Student: The target is the ABM domain-containing protein from Methanomicrobiales; the stretch shown may be one domain of it.

Target sequence: MPGIPDTPPRTRSPWPGRCSLEILVMPTIAPLAHIVTLTIRVRPAFIDRMRVIAHELLVSSRKEDGCIIYLTAESTETGGLFLITSVWRDQQAYETHRYSPYVRAFESQIAPEVLHGAASSKTWRNLG

Starting binder: SLEERAASLLRELSGFDGGFDSLPEQLKEAYREMRGPEPEEAARRYRSLGRQMASLGRRYDRILQRRFEVHALIAAR

The two are predicted to dock like this:
């Protein structure tokens, strides 16, 4: 069983098994995981470029050690509507990403002249 | 003019590059140090750097929003 702390001898417990600390460090989504959704609608003329930019953003984002999940999707119902869903180790990992040079460059490409309406960013509490 | 305001706001945004370029490496190092010999000190540094990033980000986002507003006015002309 993997764990962050060392595995000491287990003779102190009257019950067989590992201490609860080792169980609590299982590598899934961390309790402090920071979950973000971004919706962006772009003008029809920018849709093909948005597909390219979104893929580049996904590739770069997944390289960050704080990125747990990064998904990009295009709406099947609304033309030019994109969804980016991401999960980060904690808020600091998300903000490291959010304000990185490559994300700031992405924002400049989708800023006022390409948007069809407002972009929307939402954060979510991890419920497991 | 609105164009001069937009240019001024863009210059303000570029003033954040130093902090946004240096803080991520410090955060990464502090996070690694949490598994090192002084984990409580490393955790305090990680949280302190996180607060610095959050504060810087809030100031940046406020200016970015004003830039969007100026560009919306330009587009409405």
């Amino acid at each position: 069983m993997p764990g962050i702390p060392d595995t000491p001898p287990r003779t102190r417990s009257p019950w067989p098994g590992r201490c609860s600390l080792e169980i609590l460090v299982m590598p899934t989504i961390a309790p402090l995981a920071h979950i973000v959704t971004l919706t962006i609608r772009v003008r029809p003329a920018f849709i093909d470029r948005m597909r390219v930019i979104a893929h580049e953003l996904l590739v770069s984002s997944r390289k960050e050690d704080g990125c747990i999940i990064y998904l990009t999707a295009e709406s099947t119902e609304t033309g030019g509507l994109f969804l980016i869903t991401s999960v980060w180790r904690d808020q600091q990992a998300y903000e490291t990403h959010r304000y990185s040079p490559y994300v700031r460059a992405f924002e400049s490409q989708i800023a006022p002249e390409v948007l069809h309406g407002a972009a929307s960013s939402k954060t979510w509490r991890n419920l497991g | 003019s609105l164009e001069e305001r937009a240019a001024s706001l863009l210059r303000e945004l570029s003033g954040f590059d130093g902090g946004f370029d240096s803080l991520p490496e410090q955060l990464k190092e502090a996070y690694r140090e949490m598994r090192g010999p002084e984990p409580e000190e490393a955790a305090r540094r990680y949280r302190s750097l996180g607060r610095q990033m959050a504060s810087l980000g809030r100031r940046y986002d406020r200016i970015l929003q004003r830039r969007f507003e100026v560009h919306a006015l330009i587009a409405a002309r």

Every structure, contact and binding effect discussed here comes from computer prediction, and none has been measured in a laboratory. The starting binder is the first incumbent. The first mutant carries two changes: aspartate 17 to tryptophan in helix 1, and tyrosine 46 to phenylalanine in helix 2. How does it fare?

Tutor: It is far less likely to bind, by the model, so the incumbent stays. In the incumbent, binder Asp17 forms a salt bridge with target Arg104, while binder Tyr46 hydrogen-bonds to target Arg89 and Asp90 and rests against Asp90 and Gln92. For the mutant, the model cannot settle on a binding position, so there are no new contacts to read. Tryptophan has no charge to offer Arg104, and phenylalanine lacks tyrosine's hydroxyl. Either loss could plausibly hurt, but the pair cannot be separated.

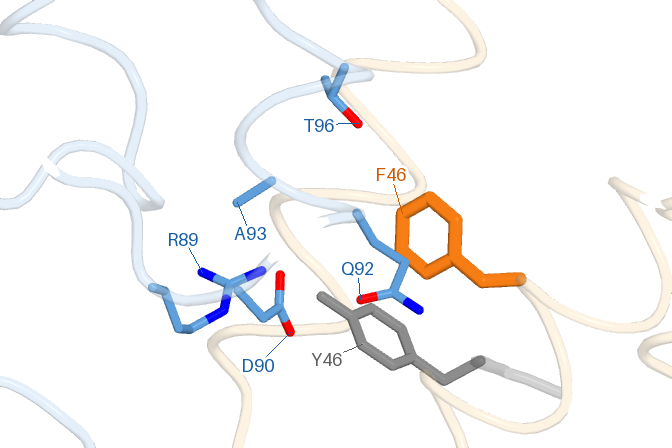
Binder tyrosine 46 to phenylalanine, near target Arg89, Asp90, Gln92, Ala93 and Thr96; the old side chain is gray, the new one orange and the target's residues blue. Only one of the repeated predictions is pictured each time, with dashes for its possible hydrogen bonds; only those that persist from model to model count as bonds in the text.

Student: The next mutant changes methionine 53 to valine and tyrosine 60 to isoleucine, both in helix 2. What happens?

Tutor: Computed binding goes down sharply, and the incumbent is kept. Met53 sits against target Glu95 and Tyr99, and Tyr60 against Tyr99 and Arg104. With both changed, the complex has no reliable predicted arrangement. Valine and isoleucine are smaller than the residues they replace, and isoleucine has no aromatic ring, so lost contact surface is a likely reason. Which change matters more is open.

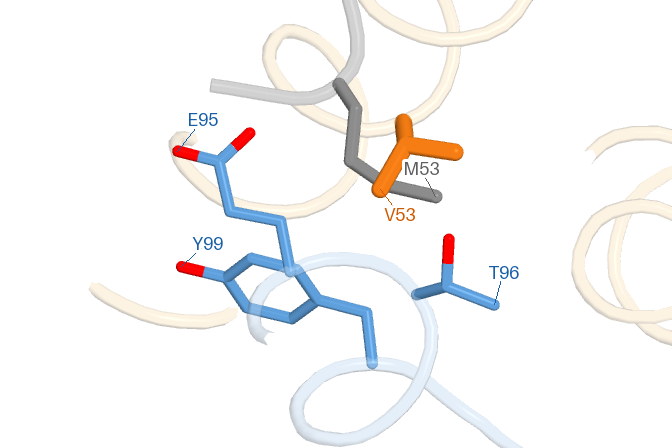
Binder methionine 53 to valine, with target Glu95, Thr96 and Tyr99.

Student: Now helix 1: aspartate 21 to glutamate, together with tyrosine 31 to lysine.

Tutor: Predicted binding is about level with the incumbent's, which is not replaced. Asp21 has a salt bridge with target Arg104, and Glu21 loses it despite keeping the negative charge. Tyr31 lies against target Arg89, and Lys31 finds no lasting partner. Tyr46 also loses its contacts with Arg89 and Asp90. Elsewhere, binder Leu10 now touches target Ser108, Leu64 touches Glu107, and Tyr60 hydrogen-bonds to Glu107. Perhaps these gains offset the losses.

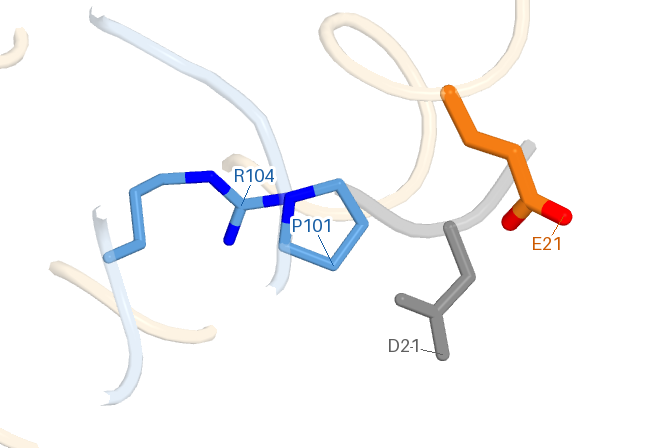
Binder aspartate 21 to glutamate, with target Pro101 and Arg104.

Student: What about tyrosine 31 to phenylalanine in helix 1 with tyrosine 60 to arginine in helix 2?

Tutor: This mutant is a much poorer predicted binder, and the incumbent remains. Phe31 still lies against target Arg89, much as Tyr31 does. Arg60 keeps Tyr60's contacts with Tyr99 and Arg104 and adds a salt bridge with target Glu107, but it also brings a positive charge close to target Arg98 and Arg104. That repulsion may outweigh the new salt bridge. Phe20 loses touch with Arg104 as well, and Leu27 with Gln92. Because the changes came together, the blame cannot be assigned for certain.

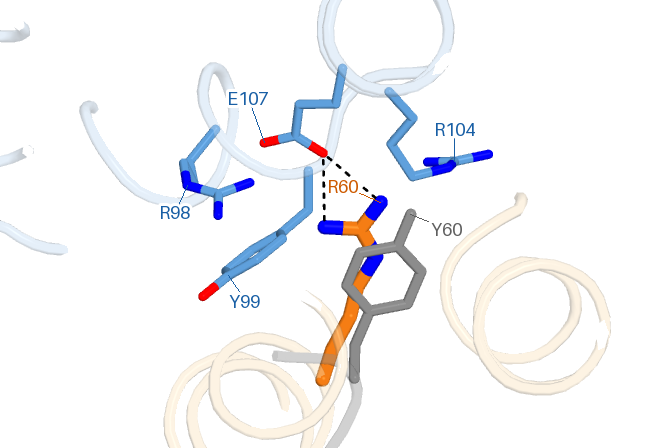
Binder tyrosine 60 to arginine, with target Arg98, Tyr99, Arg104 and Glu107.

Student: A single change next: phenylalanine 20 to proline, in helix 1.

Tutor: The predicted effect is strongly negative, so the incumbent holds its place. Phe20 covers target Tyr99 and Arg104. With Pro20, the model gives no trustworthy placement of the binder. Proline is smaller, has no aromatic ring and tends to disrupt helices, so damage to helix 1 is a reasonable suspicion, though the prediction doesn't show it directly.

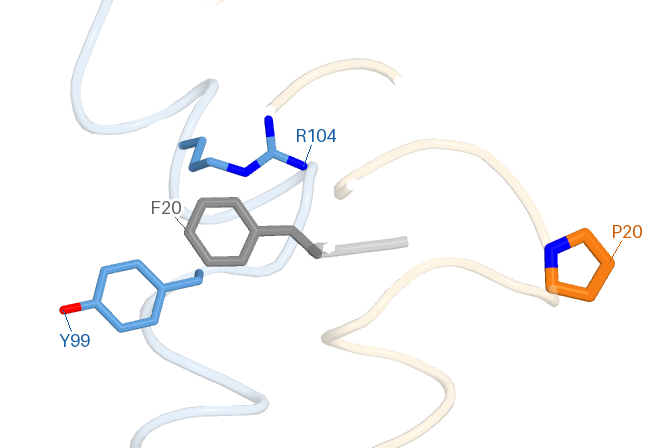
Binder phenylalanine 20 to proline, with target Tyr99 and Arg104.

Student: And tyrosine 31 to glutamate in helix 1, paired with methionine 53 to tyrosine in helix 2?

Tutor: By the model, this one is far less likely to bind; the incumbent is unchanged. Tyr31 touches target Arg89, and Met53 touches Glu95 and Tyr99. Once again the mutant yields no dependable pose. Glutamate's charge is opposite to that of Arg89, so charge alone would not predict trouble there. Tyr53 is bulkier than methionine and may fit badly, but the contacts can't settle which change is responsible.

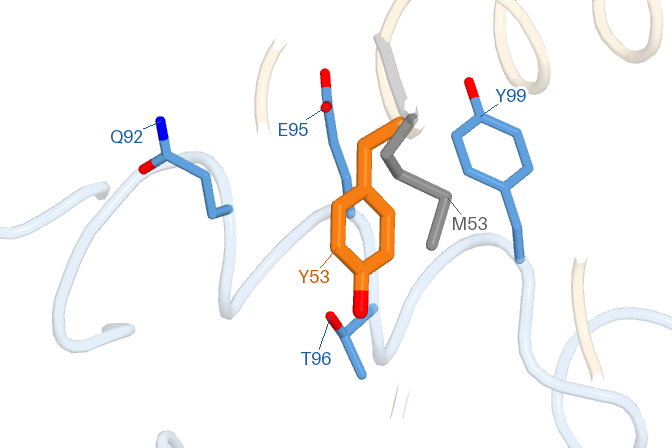
Binder methionine 53 to tyrosine, with target Gln92, Glu95, Thr96 and Tyr99.

Student: Next, tyrosine 31 to arginine in helix 1 and histidine 71 to tyrosine in helix 2.

Tutor: Predicted binding is stronger, and this mutant becomes the incumbent. Arg31 still lies along target Arg89, close to its like charge, but gains a salt bridge with target Asp65. Tyr71 rests on target Pro112, as His71 did. Tyr46 gives up its hydrogen bond to Arg89. The new salt bridge is a plausible source of the gain, yet Tyr71 may contribute too, and the pair was not split.

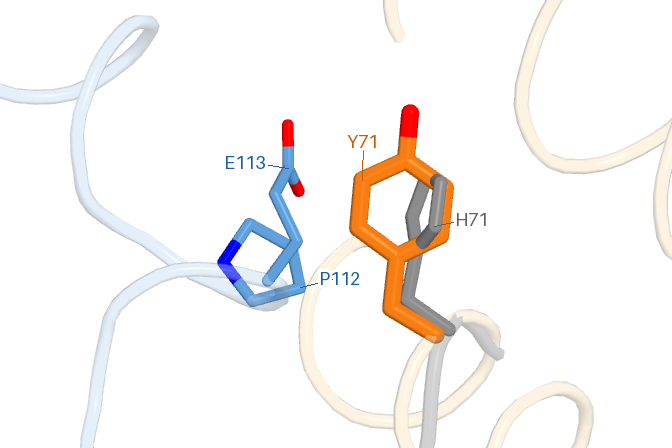
Binder histidine 71 to tyrosine, with target Pro112 and Glu113.

Student: With Arg31 and Tyr71 in place, take tyrosine 60 to phenylalanine in helix 2.

Tutor: Computed binding drops a long way, and the incumbent stays. This change stands alone, so the effect belongs to position 60. Tyr60 lies against target Tyr99 and Arg104, and with Phe60 the model finds no convincing pose. The two side chains differ only by a hydroxyl, which suggests that the polar group matters here. The incumbent's listed contacts show no hydrogen bond from it, however, so they don't fully explain the size of the loss.

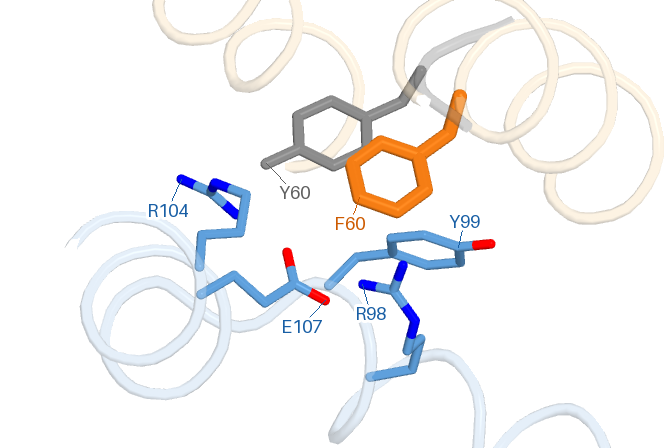
Binder tyrosine 60 to phenylalanine, with target Arg98, Tyr99, Arg104 and Glu107.

Student: Then proline 24 to arginine, in helix 1.

Tutor: This is a better predicted binder, and it takes over as the incumbent. Pro24 only touches target Thr96. Arg24 keeps that contact, hydrogen-bonds through its side chain to Thr96's backbone, and forms a salt bridge with target Glu64. In helix 2, Arg67 gains a hydrogen bond to the backbone of Glu107, and Tyr46 swaps its bond to Asp90 for one to Arg89. A long, polar side chain seems to suit this site better than proline.

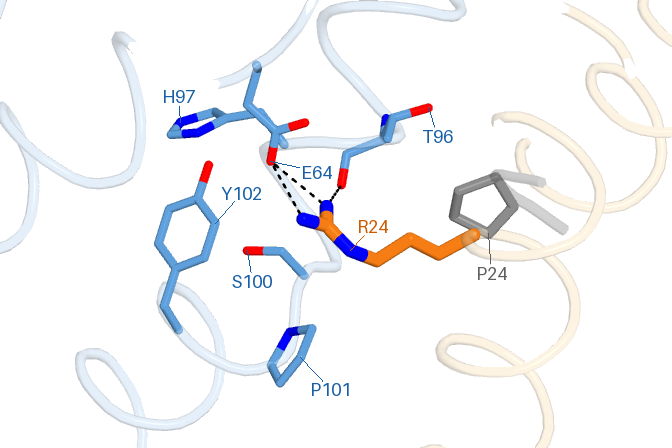
Binder proline 24 to arginine, with target Glu64, Thr96, His97, Ser100, Pro101 and Tyr102.

Student: Back to position 20, now phenylalanine to leucine.

Tutor: The predicted effect is close to nil, so the incumbent, with Phe20, carries on. Leu20 touches the same target residues, Tyr99 and Arg104. Arg31 loses its salt bridge with Asp65, while Tyr46 picks up contacts with Asp90. Leucine is hydrophobic like phenylalanine, which may be enough; an aromatic ring doesn't appear essential at this position.

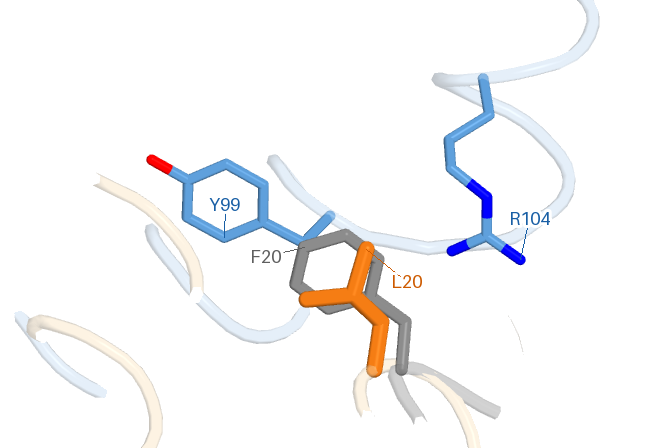
Binder phenylalanine 20 to leucine, with target Tyr99 and Arg104.

Student: What do two helix 2 changes do: methionine 53 to lysine and tyrosine 71 to valine?

Tutor: They make a far poorer predicted binder, and the incumbent survives. Met53 touches target Tyr99; Lys53 instead hydrogen-bonds to Thr96. Val71 keeps Tyr71's contacts with Ala111 and Pro112 and adds Leu115. The clearest loss is elsewhere: Arg24 drops its salt bridge with Glu64 and all its contacts with Thr96. Lys53 may disturb that neighboring region, but this is a guess, and the two changes remain entangled.

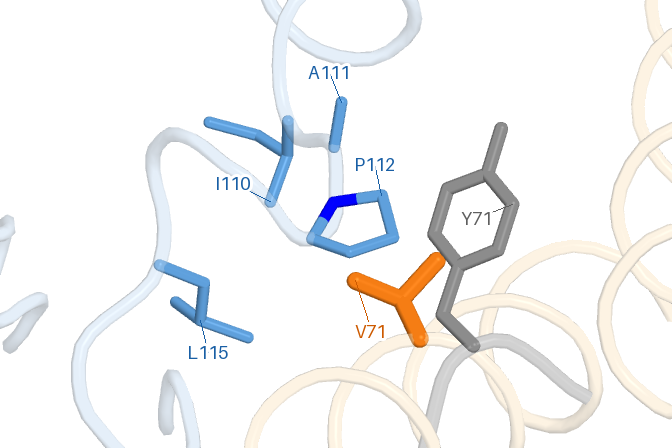
Binder tyrosine 71 to valine, with target Ile110, Ala111, Pro112 and Leu115.

Student: Another helix 2 pair: arginine 67 to tyrosine and tyrosine 71 to leucine.

Tutor: Predicted binding is weaker, plainly though not drastically, and the incumbent is retained. Arg67's side chain hydrogen-bonds to the backbone of target Glu107, Ser108 and Ile110, whereas Tyr67 makes no stable contact. Leu71 still touches Pro112 but loses Ala111, and Phe68 loses Ile110. The missing hydrogen bonds are the likeliest cost, although Leu71 could share the blame.

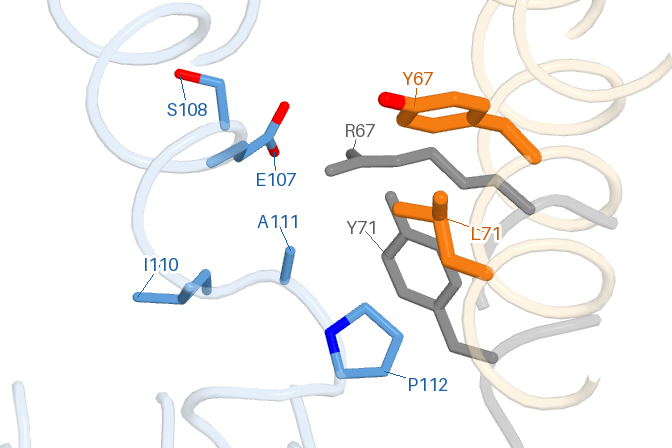
Binder arginine 67 to tyrosine and tyrosine 71 to leucine, with target Glu107, Ser108, Ile110, Ala111 and Pro112.

Student: Position 60 again, with tyrosine to glycine.

Tutor: The model rates this mutant far less likely to bind, so nothing is carried forward. In the present incumbent, Tyr60 covers target Tyr99 and Arg104 and also hydrogen-bonds to Glu107. Glycine has no side chain to do any of this, and the predicted complex loses its definition. The change is made alone, so the loss can be traced to Tyr60.

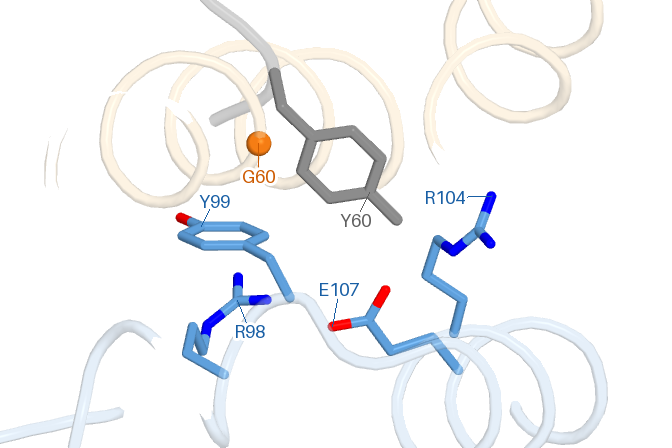
Binder tyrosine 60 to glycine, with target Arg98, Tyr99, Arg104 and Glu107.

Student: And methionine 53 to phenylalanine by itself?

Tutor: It is a poorer predicted binder, and the incumbent keeps Met53. Phe53 actually touches more of the target, reaching Glu95 and Thr96 as well as Tyr99. Meanwhile, Tyr46 loses its hydrogen bond to Arg89. More contact is evidently not enough here; a large hydrophobic ring may be poorly matched to polar neighbors such as Glu95 and Thr96.

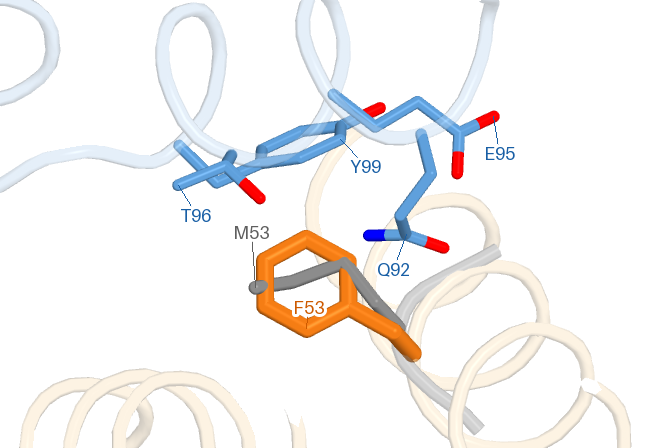
Binder methionine 53 to phenylalanine, with target Gln92, Glu95, Thr96 and Tyr99.

Student: Consider aspartate 61 to alanine, also in helix 2.

Tutor: Computed binding falls steeply, and the incumbent stays put. Asp61 forms a salt bridge with target Arg98 and hydrogen-bonds to Tyr99. Ala61 has neither charge nor polar group, and no steady contact replaces them. Arg67 also loses hydrogen bonds to the backbone of Glu107 and Ile110. Leaving Arg98 without its charged partner is the probable main cost.

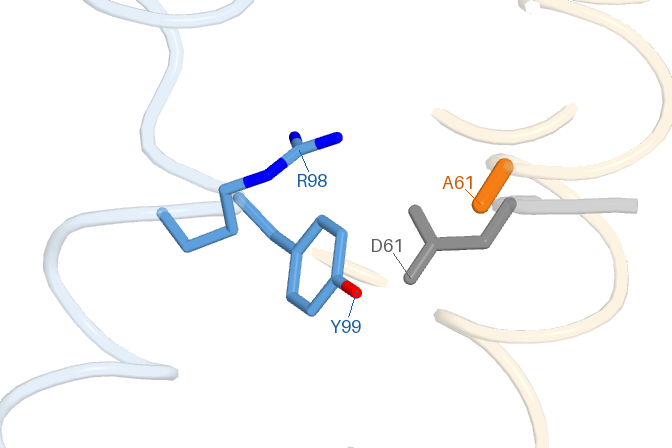
Binder aspartate 61 to alanine, with target Arg98 and Tyr99.

Student: What if arginine 24 in helix 1 becomes glutamine?

Tutor: Predicted binding hardly moves, so the incumbent, with Arg24, is kept. Gln24 loses the salt bridge with target Glu64, but its side chain hydrogen-bonds to the backbone of both Thr96 and Tyr99. Tyr46 adds a backbone hydrogen bond to Gln92. It seems that polar reach matters at this position more than a positive charge.

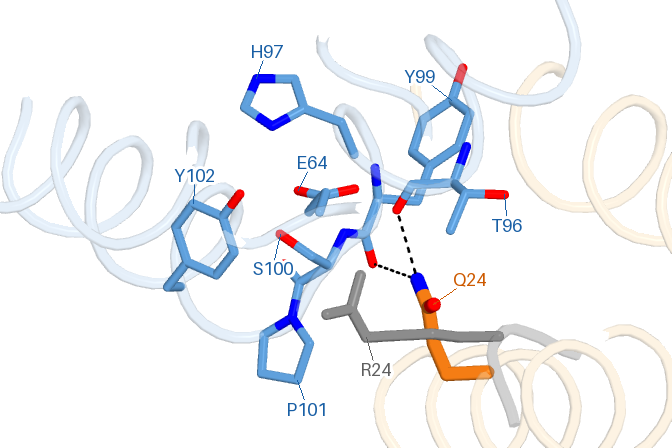
Binder arginine 24 to glutamine, with target Glu64, Thr96, His97, Tyr99, Ser100, Pro101 and Tyr102.

Student: Glycine 57 to leucine, in helix 2?

Tutor: The predicted effect is large and negative, and the incumbent is untouched. Gly57 makes only slight contact with target Tyr99. Leu57 presses on Glu95 and Arg98, and the whole binder shifts in the predicted complex. Arg24 then loses its contacts with Glu64 and Thr96, even as Leu64 and Tyr71 gain some. Leucine is probably too bulky for such a close approach.

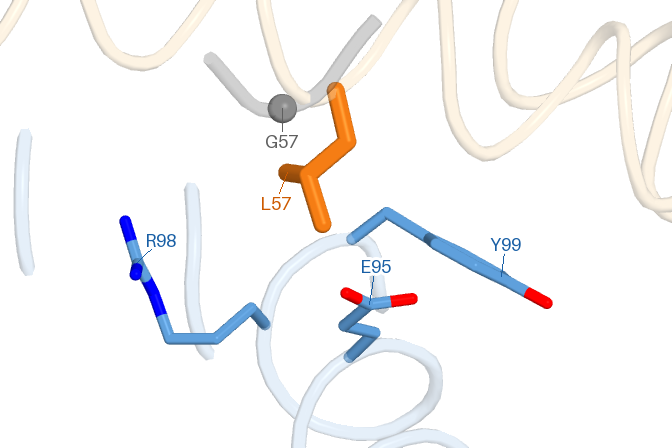
Binder glycine 57 to leucine, with target Glu95, Arg98 and Tyr99.

Student: Now methionine 53 to glutamine.

Tutor: Predicted binding is stronger, and this mutant becomes the incumbent. Met53's contact with target Tyr99 gives way to a hydrogen bond between Gln53 and Thr96. Tyr46 gains a backbone hydrogen bond to Gln92, while Arg24 no longer rests against Thr96. An uncharged polar side chain appears to suit this spot better than a hydrophobic one.

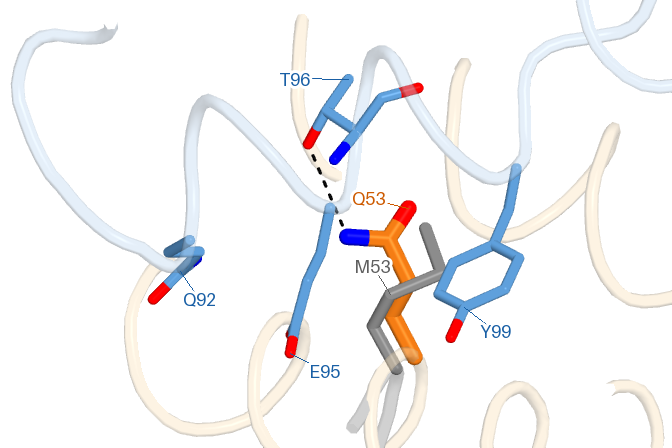
Binder methionine 53 to glutamine, with target Gln92, Glu95, Thr96 and Tyr99.

Student: Which design is best overall, and what does this target want from a binder?

Tutor: The glutamine 53 mutant is the overall best, and by a large margin it is a better predicted binder than the starting design. It differs by four changes: proline 24 to arginine, tyrosine 31 to arginine, methionine 53 to glutamine and histidine 71 to tyrosine.

Final binder: SLEERAASLLRELSGFDGGFDSLREQLKEARREMRGPEPEEAARRYRSLGRQQASLGRRYDRILQRRFEVYALIAAR

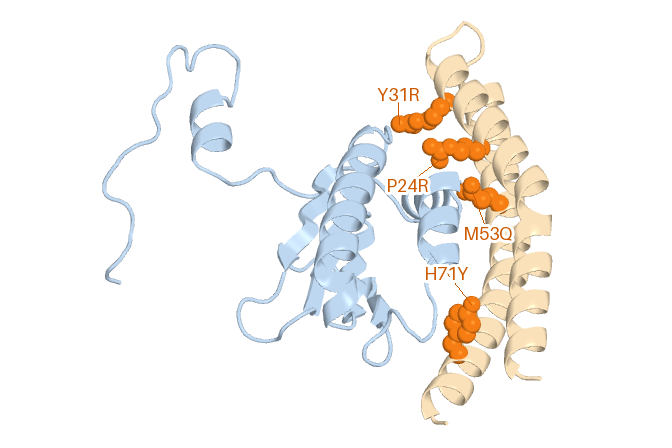
The whole final complex, with the target pale blue, the binder pale orange and the side chains that differ from the start shown as orange spheres.

Student: So which positions carry the interface, and what does each need?

Tutor: The predictions favor a core in helix 2 built around target Arg98, Tyr99 and Arg104. Position 60 should stay tyrosine: phenylalanine and glycine each fail badly alone, and isoleucine and arginine fail in pairs. Position 61 needs aspartate's negative charge for Arg98, since alanine is costly. Position 57 should stay small. Position 53 favors uncharged, polar glutamine; phenylalanine alone is worse, while valine, tyrosine and lysine were tested only in losing pairs.

In helix 1, position 20 wants a hydrophobic side chain, leucine or phenylalanine, and not proline. Position 24 favors a long polar one, with arginine and glutamine about equal. Arginine at 31 can reach Asp65, but its benefit was never separated from that of tyrosine 71. Asp17 and Asp21 both pair with Arg104, though glutamate at 21, tested alongside lysine 31, made little difference.

Toward the end of helix 2, Arg67 is worth keeping for its hold on the target's backbone, and tyrosine 71 for its contacts around Pro112, with the caution that their replacements were tested in pairs. Above all, avoid putting extra positive charge beside Arg98 and Arg104, bulk at position 57, or a larger hydrophobic surface at position 53 merely to gain contact.